# Nanobody substitutions against a Streptomyces AfsR/SARP regulator

The target is an AfsR/SARP family transcriptional regulator from an unclassified Streptomyces, possibly just one domain of it. The site spans several helices and neighboring loops.

Target sequence: MRYLILGVTEARDERGAALPLGGMRLRALLAALALRPGRAVPVTELVADVWADELPADATAALQALVGRLRRVLGKDALTSGPGGYRLVARPEDVDLYVFERLARQGGAELEADALADAARTLRNALAVLSREVVDG

Starting nanobody: QVQLVETGGGLVQAGGSLRLSCATSGFLIRFARMGWYRQAPGKERELVASINFNGGTIYADSVKGRFTISRDNAKNTISLEMNSLKPDDTAVYYCNIDYYTPDYGDNWGQGTQVTVSS

Predicted complex (target, then binder):
């Protein structure tokens, strides 16, 4: 599973096909979880991330329903719940933001080392992440 | 290479107001959680307010309705507007950035003193 959060939030399966996330709240929840891949995020933080200035009357119940919807899209093993909140089962390399950041940092270091051919290749790969070029699966 | 510069602290009478500001830089800041913590003498450091990349906020119960955190992504700053200040708000206030990755970790400013007199 790949998570794209640098533009409109998307999840793509192993074949590169986009999964149906639907509305803005579900995309906000996925983005909030994907910012912390593999880490439990407290309910209070997720509620603030998803609803910001439009908090529902029963925020905990609304979040549980939204998590249930996200599980149906991603698969039941994509998310875990516990006393620390909710966790996306993912690594940083599954998230486009962290792939882009690593490539940009590597390209910058290669420029400082005057490794210009390497830097050009690395930064071109970073731009490919931004354009969402994917291997068709 | 994150630099955090807090400003806006000082001495104020109870019922008064202050505005703290924290300036920073860098690409990843737009995706970080940023916040204000405070530490009074003899107490542990506590969260006051935080804001995420989406504008979602968390406030400590003791400051809800009196403090407002805000973020300006164009200027790479966060602010804490503090109204109806009480002597119990006296503390050193710290700006914090959490980049969510282990490579960057947590980043803290030097702190700014807020003193609220009776």
């Amino acid at each position: 599973m790949r998570y794209l959060i640098l533009g409109v939030t998307e999840a793509r399966d192993e074949r590169g096909a986009a999964l149906p996330l639907g509305g803005m709240r579900l995309r906000a929840l996925l983005a909030a979880l994907a910012l912390r891949p593999g880490r439990a995020v407290p309910v209070t933080e997720l509620v603030a991330d998803v609803w910001a200035d439009e908090l529902p009357a029963d925020a905990t119940a609304a979040l549980q329903a939204l998590v249930g919807r996200l599980r149906r899209v991603l698969g039941k093993d994509a998310l875990t719940s516990g006393p620390g909140g909710y966790r996306l089962v993912a690594r940083p390399e599954d998230v486009d933001l962290y792939v882009f950041e690593r490539l940009a940092r590597q390209g910058g270091a290669e420029l400082e080392a005057d490794a210009l051919a390497d830097a050009a290749r690395t930064l071109r790969n970073a731009l490919a992440v931004l354009s969402r070029e994917v291997v068709d699966g | 290479q994150v630099q955090l510069v807090e400003t806006g602290g000082g001495l104020v009478q109870a019922g008064g107001s202050l505005r703290l500001s924290c300036a920073t830089s860098g690409f990843l800041i737009r995706f970080a959680r940023m916040g204000w913590y405070r530490q009074a003498p003899g107490k542990e450091r506590e969260l006051v307010a935080s804001i995420n990349f989406n504008g979602g906020t968390i406030y400590a119960d003791s400051v809800k309705g009196r403090f407002t955190i805000s973020r300006d992504n164009a200027k790479n700053t966060i602010s804490l507007e503090m109204n109806s200040l009480k002597p119990d708000d006296t503390a050193v206030y710290y700006c914090n950035i959490d980049y969510y990755t282990p490579d960057y970790g947590d980043n803290w400013g030097q702190g700014t003193q807020v003193t609220v007199s009776s």

All structures and binding outcomes here are computed, and none is measured. Numbering is sequential along each chain, with no antibody scheme, and residues belong to the nanobody unless marked as the target's. Each mutant is built on the current lead and compared with it, and its substitutions are kept only if it takes over.

## The aromatic residues of the CDR loops

What does F53L/Y100E/Y104W do to the starting design? F53 rests on target A31 and L35, Y100 lies against target L35 and R36, and Y104 hydrogen-bonds to target E101 and R105. Predicted binding is reduced. The mutant has no reliable pose, so its contacts cannot explain why.

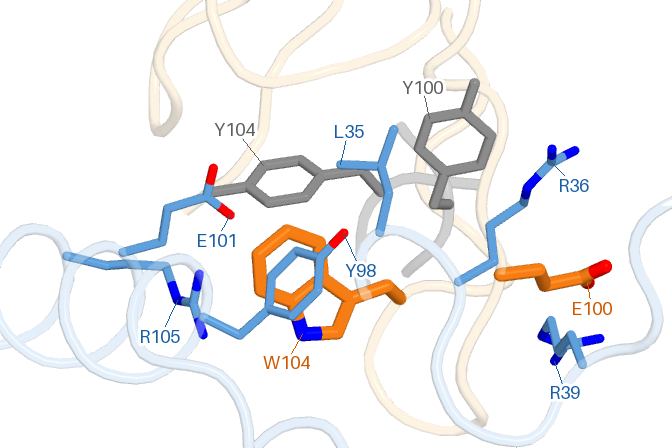
Y100E and Y104W near target L35, R36, E101 and R105, with old side chains gray, new ones orange and target residues blue. These views use one predicted model apiece and draw its polar contacts as dashes; some don't hold up in repeat predictions, and the text doesn't count them.

How does L28F/F31I/D103Y fare? L28 touches target L97 and E101, F31 covers target L6 and L97, and D103 forms a salt bridge with target R105. The combination is predicted to weaken binding. Again the model settles on no convincing arrangement, leaving the cause open.

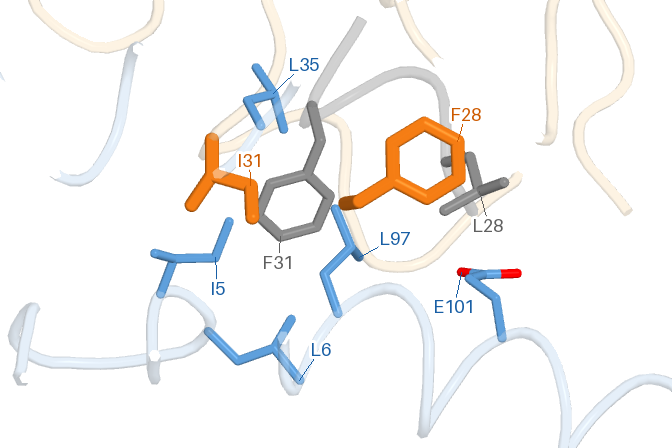
F31I and L28F near target L6, L97 and E101.

What about M34S/Y99R/T101Y? M34 has no stable contact, Y99 grazes target Y98, and T101 leans on that same residue. Predicted binding is greatly improved, and this mutant becomes the current lead.

R99 forms a salt bridge with target E101. Y101 spreads across target P37, R39, P92 and Y98, and its backbone hydrogen-bonds to the last of these. S34 remains out of contact. The nanobody shifts, bringing I58 and Y59 onto target D53 while F27 and L28 lose packing. A flat ring plausibly covers prolines and an arginine's stem better than threonine can, though no single substitution can claim the gain.

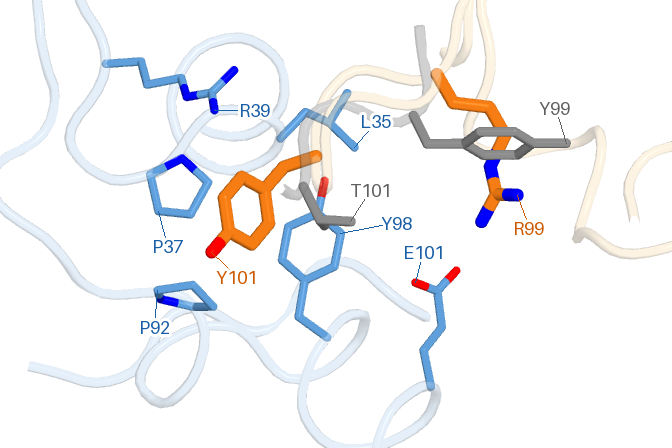
T101Y and Y99R with target P37, R39, P92, Y98 and E101.

## The surface from target L35 to Y98

What follows from Y59M/Y100V/Y101W? The Y59 backbone hydrogen-bonds to target D53, Y100 contacts target L35 and R36, and Y101 occupies its new patch. The set is predicted to be severely damaging. M59 only brushes target D53, V100 loses target L35, and W101 keeps just target P92 and Y98. New salt bridges form, but D98 also nears the like-charged target E45. Valine may be too short, and tryptophan the wrong shape.

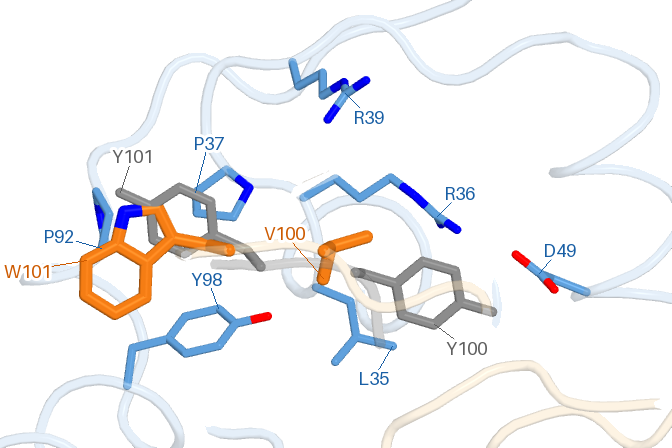
Y101W and Y100V with target L35, R36, P37, R39, P92 and Y98.

And L28F/Y59N/Y100F? L28 now skims target L97 and F100, while Y59 and Y100 hold the contacts just described. Predicted binding is reduced. F28 reaches target F100, and the nanobody's F100 preserves the tyrosine's packing, but N59 loses the hydrogen bond to target D53. Because that bond uses the backbone, the side chain may matter by positioning the strand.

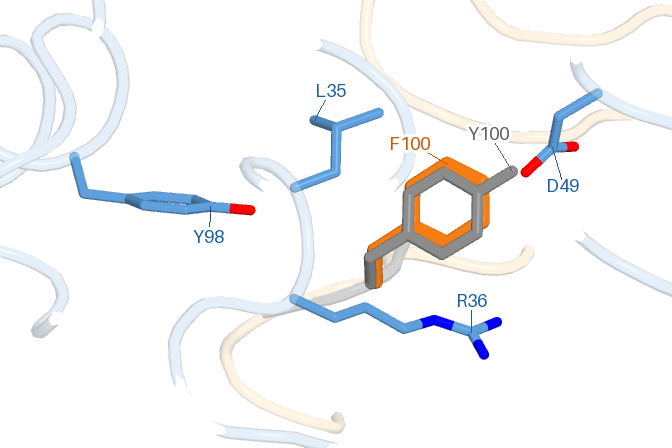
Y100F beside target L35 and R36.

What is the effect of F31L/D103K? In the current lead, F31 sits on target L6, L35 and L97, and D103 pairs with target R39. The two substitutions are predicted to diminish binding. L31 retains only target L97, and K103 loses the salt bridge, although R33 gains one with target D49. Leucine probably covers too little of the hydrophobic patch, and lysine cannot stand in for an acid beside arginine.

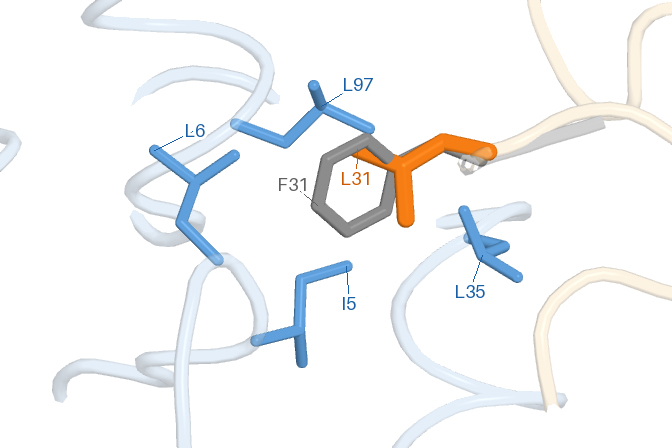
F31L with target I5, L6, L35 and L97.

Where does R30S/Y101T/Y104E lead? R30 lightly touches target I5, L6 and G7, Y101 fills its patch, and Y104 no longer has a steady partner. Predicted binding is reduced. None of the new residues makes a lasting contact, and the pose moves, gaining contacts at L28 and R33 but loosening N52 and I58. The missing ring at 101 is a likely contributor.

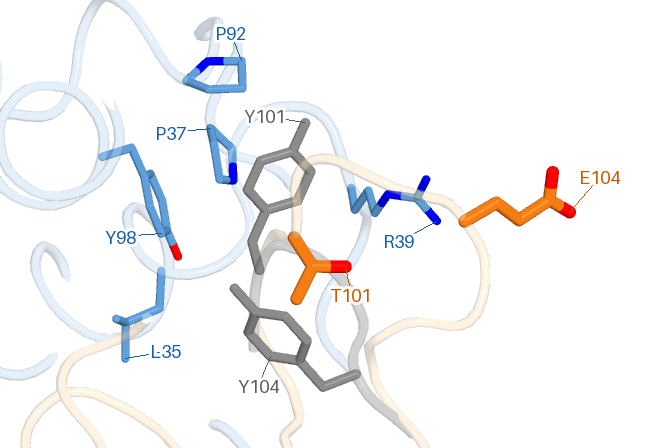
Y101T and Y104E with target P37, R39, P92 and Y98.

How does R30H/F53L/Y101I compare? R30 and Y101 start as before, and F53 nestles among target A31, A32, L35 and D49. This mutant is predicted to weaken binding sharply. L53 keeps only target L35, H30 and I101 lack stable contacts, and the nanobody shifts, again loosening N52 and I58. Hydrophobicity alone seems a poor replacement for the two rings.

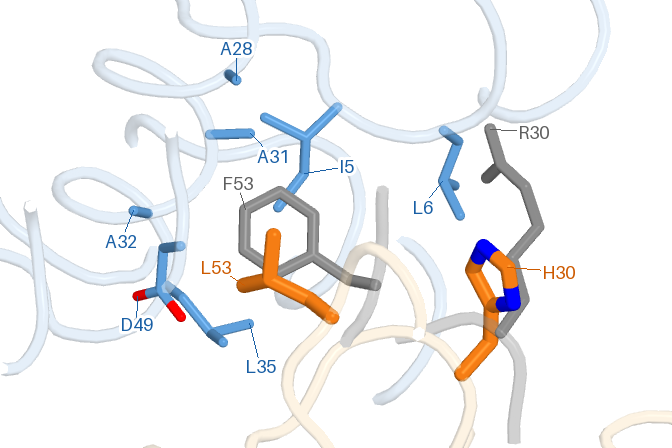
F53L and R30H with target I5, L6, A31, A32, L35 and D49.

What happens with N54F/R99S/Y101T? N54 touches target A28 and hydrogen-bonds to the backbone of target D49, R99 pairs with target E101, and Y101 lies in its patch. The changes are predicted to be damaging. F54 finds target R27, A28 and A31, but that hydrogen bond and the salt bridge vanish, and T101 reaches only target Y98. The added packing apparently cannot offset these losses.

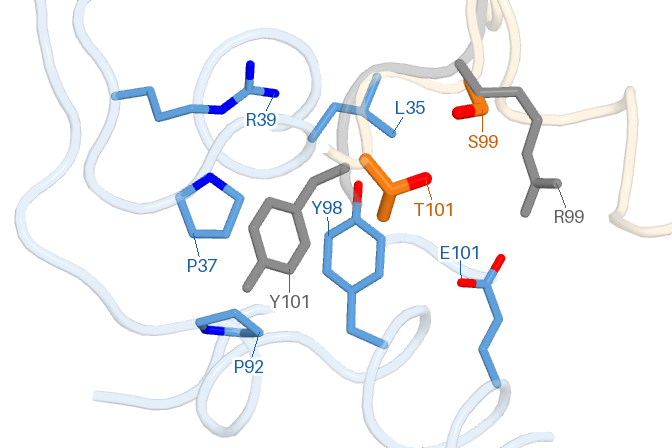
Y101T and R99S with target P37, R39, P92, Y98 and E101.

## CDR1 and the length of CDR3

What does L28F/R33Y/P102L change? All three original residues make glancing contacts: L28 with target L97 and F100, R33 with target D49, and P102 with target Y98 and E101. Predicted binding is reduced. F28 packs against target L6, L97 and F100, L102 firms up the proline's contacts, and Y33 has no steady partner. Meanwhile I58 and Y59 release the target's A52–D53 loop, so local gains may come at CDR2's expense.

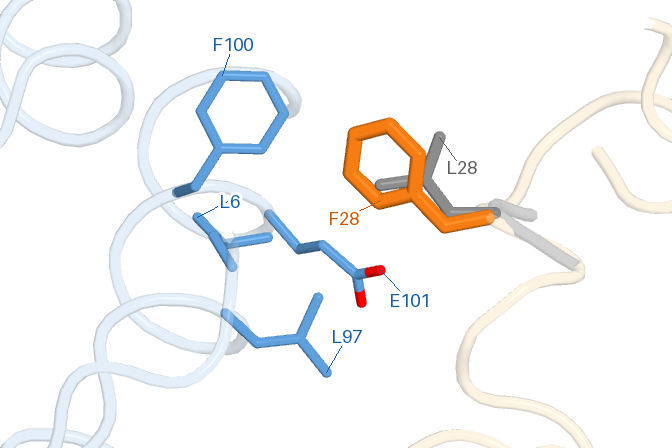
L28F with target L6, L97 and F100.

What comes of D98R/D106N? Neither aspartate is in steady contact with the target. The pair is predicted to strengthen binding, and this mutant takes over as the current lead. R98 and N106 make no steady contacts either, so the interface offers no direct explanation. A more positive charge or a change in CDR3's preferred shape could be responsible.

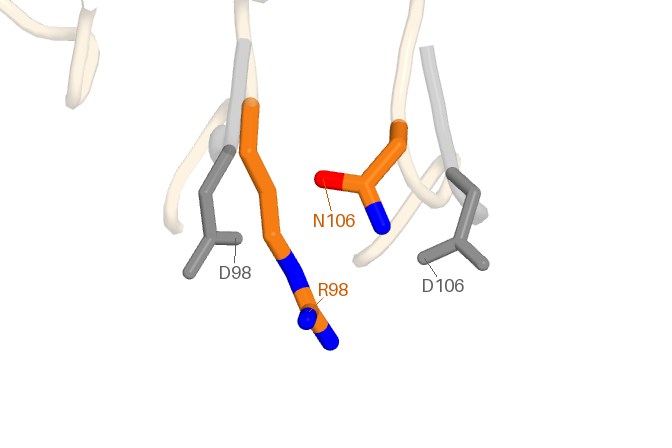
D98R and D106N, with no target residue close enough to draw.

How does R30T/I58F/Y101M perform? R30 brushes target I5 and G7, I58 rests on target A52 and D53, and Y101 still covers target P37, R39, P92 and Y98. These substitutions are predicted to diminish binding. T30 and F58 hold no stable contact, and M101 keeps only target Y98. R99 regains its salt bridge, which had lapsed in the current lead, and P102 meets target R39, but the lost packing probably counts for more.

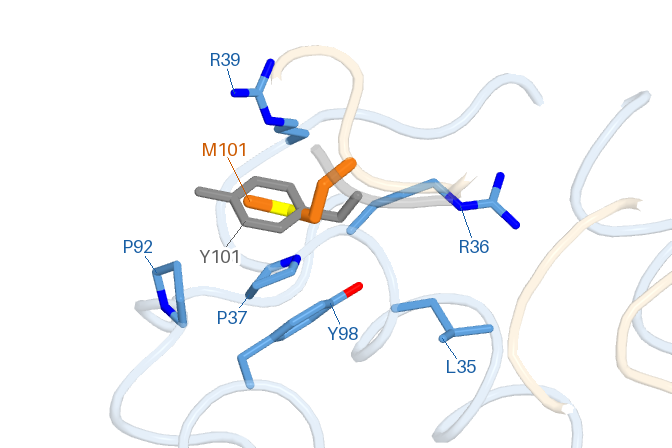
Y101M with target P37, R39, P92 and Y98.

And R98D/Y101T, which restores two starting residues? R98 has no regular partner, while Y101 spans its patch. Predicted binding is reduced. D98 stays out of contact and T101 touches only target Y98, with the same gains at R99 and P102. This fits a need for tyrosine at 101, although the charge reversal may also contribute.

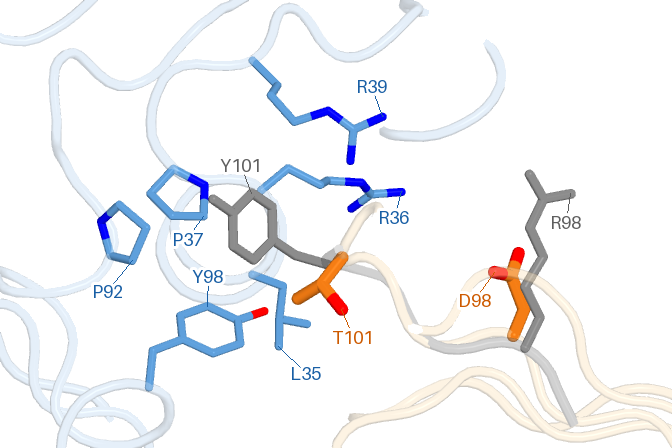
Y101T and R98D with target P37, R39, P92 and Y98.

## CDR2 and its neighbors

What does L28A/I58N do? L28 lies against target F100, and I58 against target A52 and D53. Predicted binding is greatly reduced. Neither replacement keeps a stable contact, and N54 leaves target A28. The two aliphatic side chains may brace opposite edges of the interface, a job that a tiny or polar residue would do poorly.

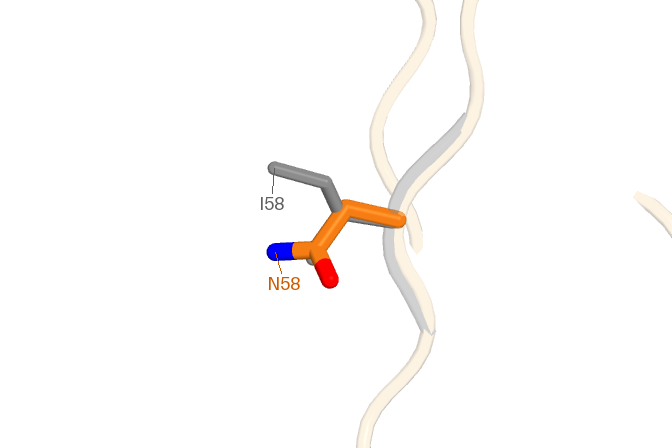
I58N, with the old nanobody laid onto the new pose and no target residue close enough to draw.

What about S34A/R98D/Y101T? S34 and R98 lack steady contacts, and Y101 sits in its usual patch. The trio is predicted to be highly damaging. None of the replacements engages the target steadily, and N54 and I58 lose their packing. Only S34A separates this mutant from the milder R98D/Y101T, which suggests that serine supports the loops indirectly, at least in that background.

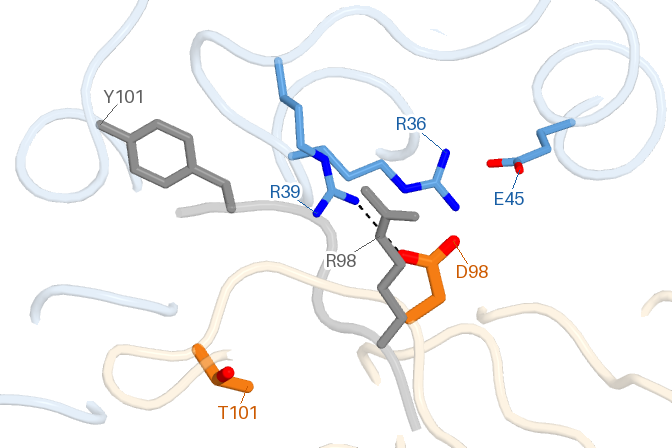
Y101T and R98D with target R36, R39 and E45, the old nanobody laid onto the new pose.

How does L28F/F53I/T57R turn out? L28 contacts target F100, F53 sits among target A31, A32, L35 and D49, and T57 skims target A52 and D53. The combination is predicted to weaken binding. F28 adds target L97 and R57 stays marginal, while I53 loses target A31 and D49 and Y101 slips off target P37. Like leucine, isoleucine appears to fill the space at 53 less well than phenylalanine.

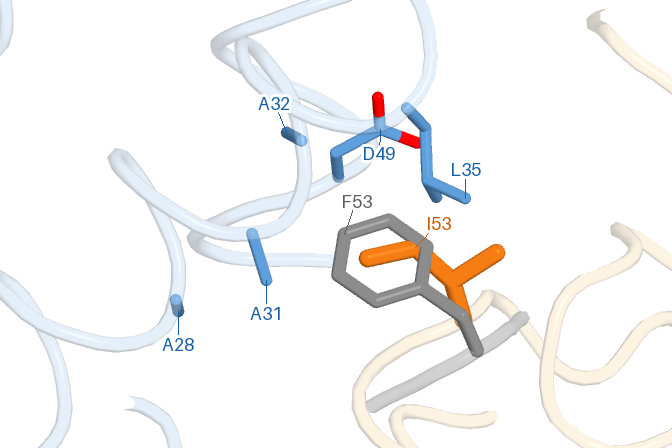
F53I with target A31, A32, L35 and D49.

## What the target wants

The best design carries M34S/D98R/Y99R/T101Y/D106N. Its predicted binding is greatly improved over the start, and its modelled interface is moderately confident.

Final nanobody: QVQLVETGGGLVQAGGSLRLSCATSGFLIRFARSGWYRQAPGKERELVASINFNGGTIYADSVKGRFTISRDNAKNTISLEMNSLKPDDTAVYYCNIRRYYPDYGNNWGQGTQVTVSS

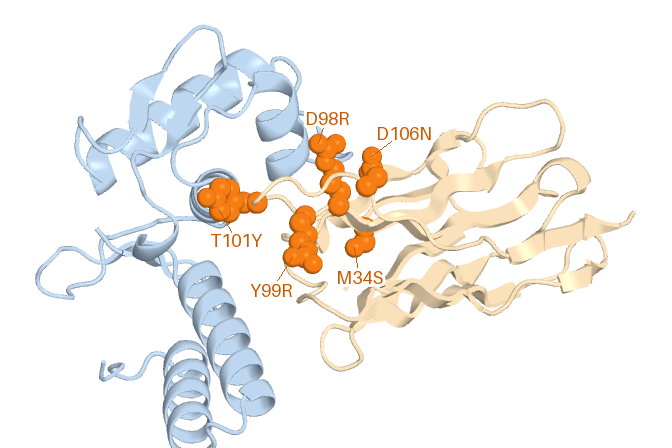
The final complex, with the target pale blue, the nanobody pale orange and side chains that differ from the start as orange spheres.

The predictions favor an aromatic core: F31 on target I5, L6, L35 and L97; F53 on target A31, A32, L35 and D49; Y100 on target L35 and R36; and Y101 across target P37, R39, P92 and Y98. Around it, they favor aliphatic L28 and I58 at the edges, polar N52 and N54 hydrogen-bonding to the backbone of target D49, and Y59 with its backbone bonded to target D53. S34, R98, R99 and N106 are worth keeping, though none has a steady contact in the final model.

They argue against shrinking the core rings, placing tryptophan at 101, or adding bulk that loosens CDR2's hold on the target's A52–D53 loop. Every mutant changes several residues, so these preferences for individual positions remain inferences.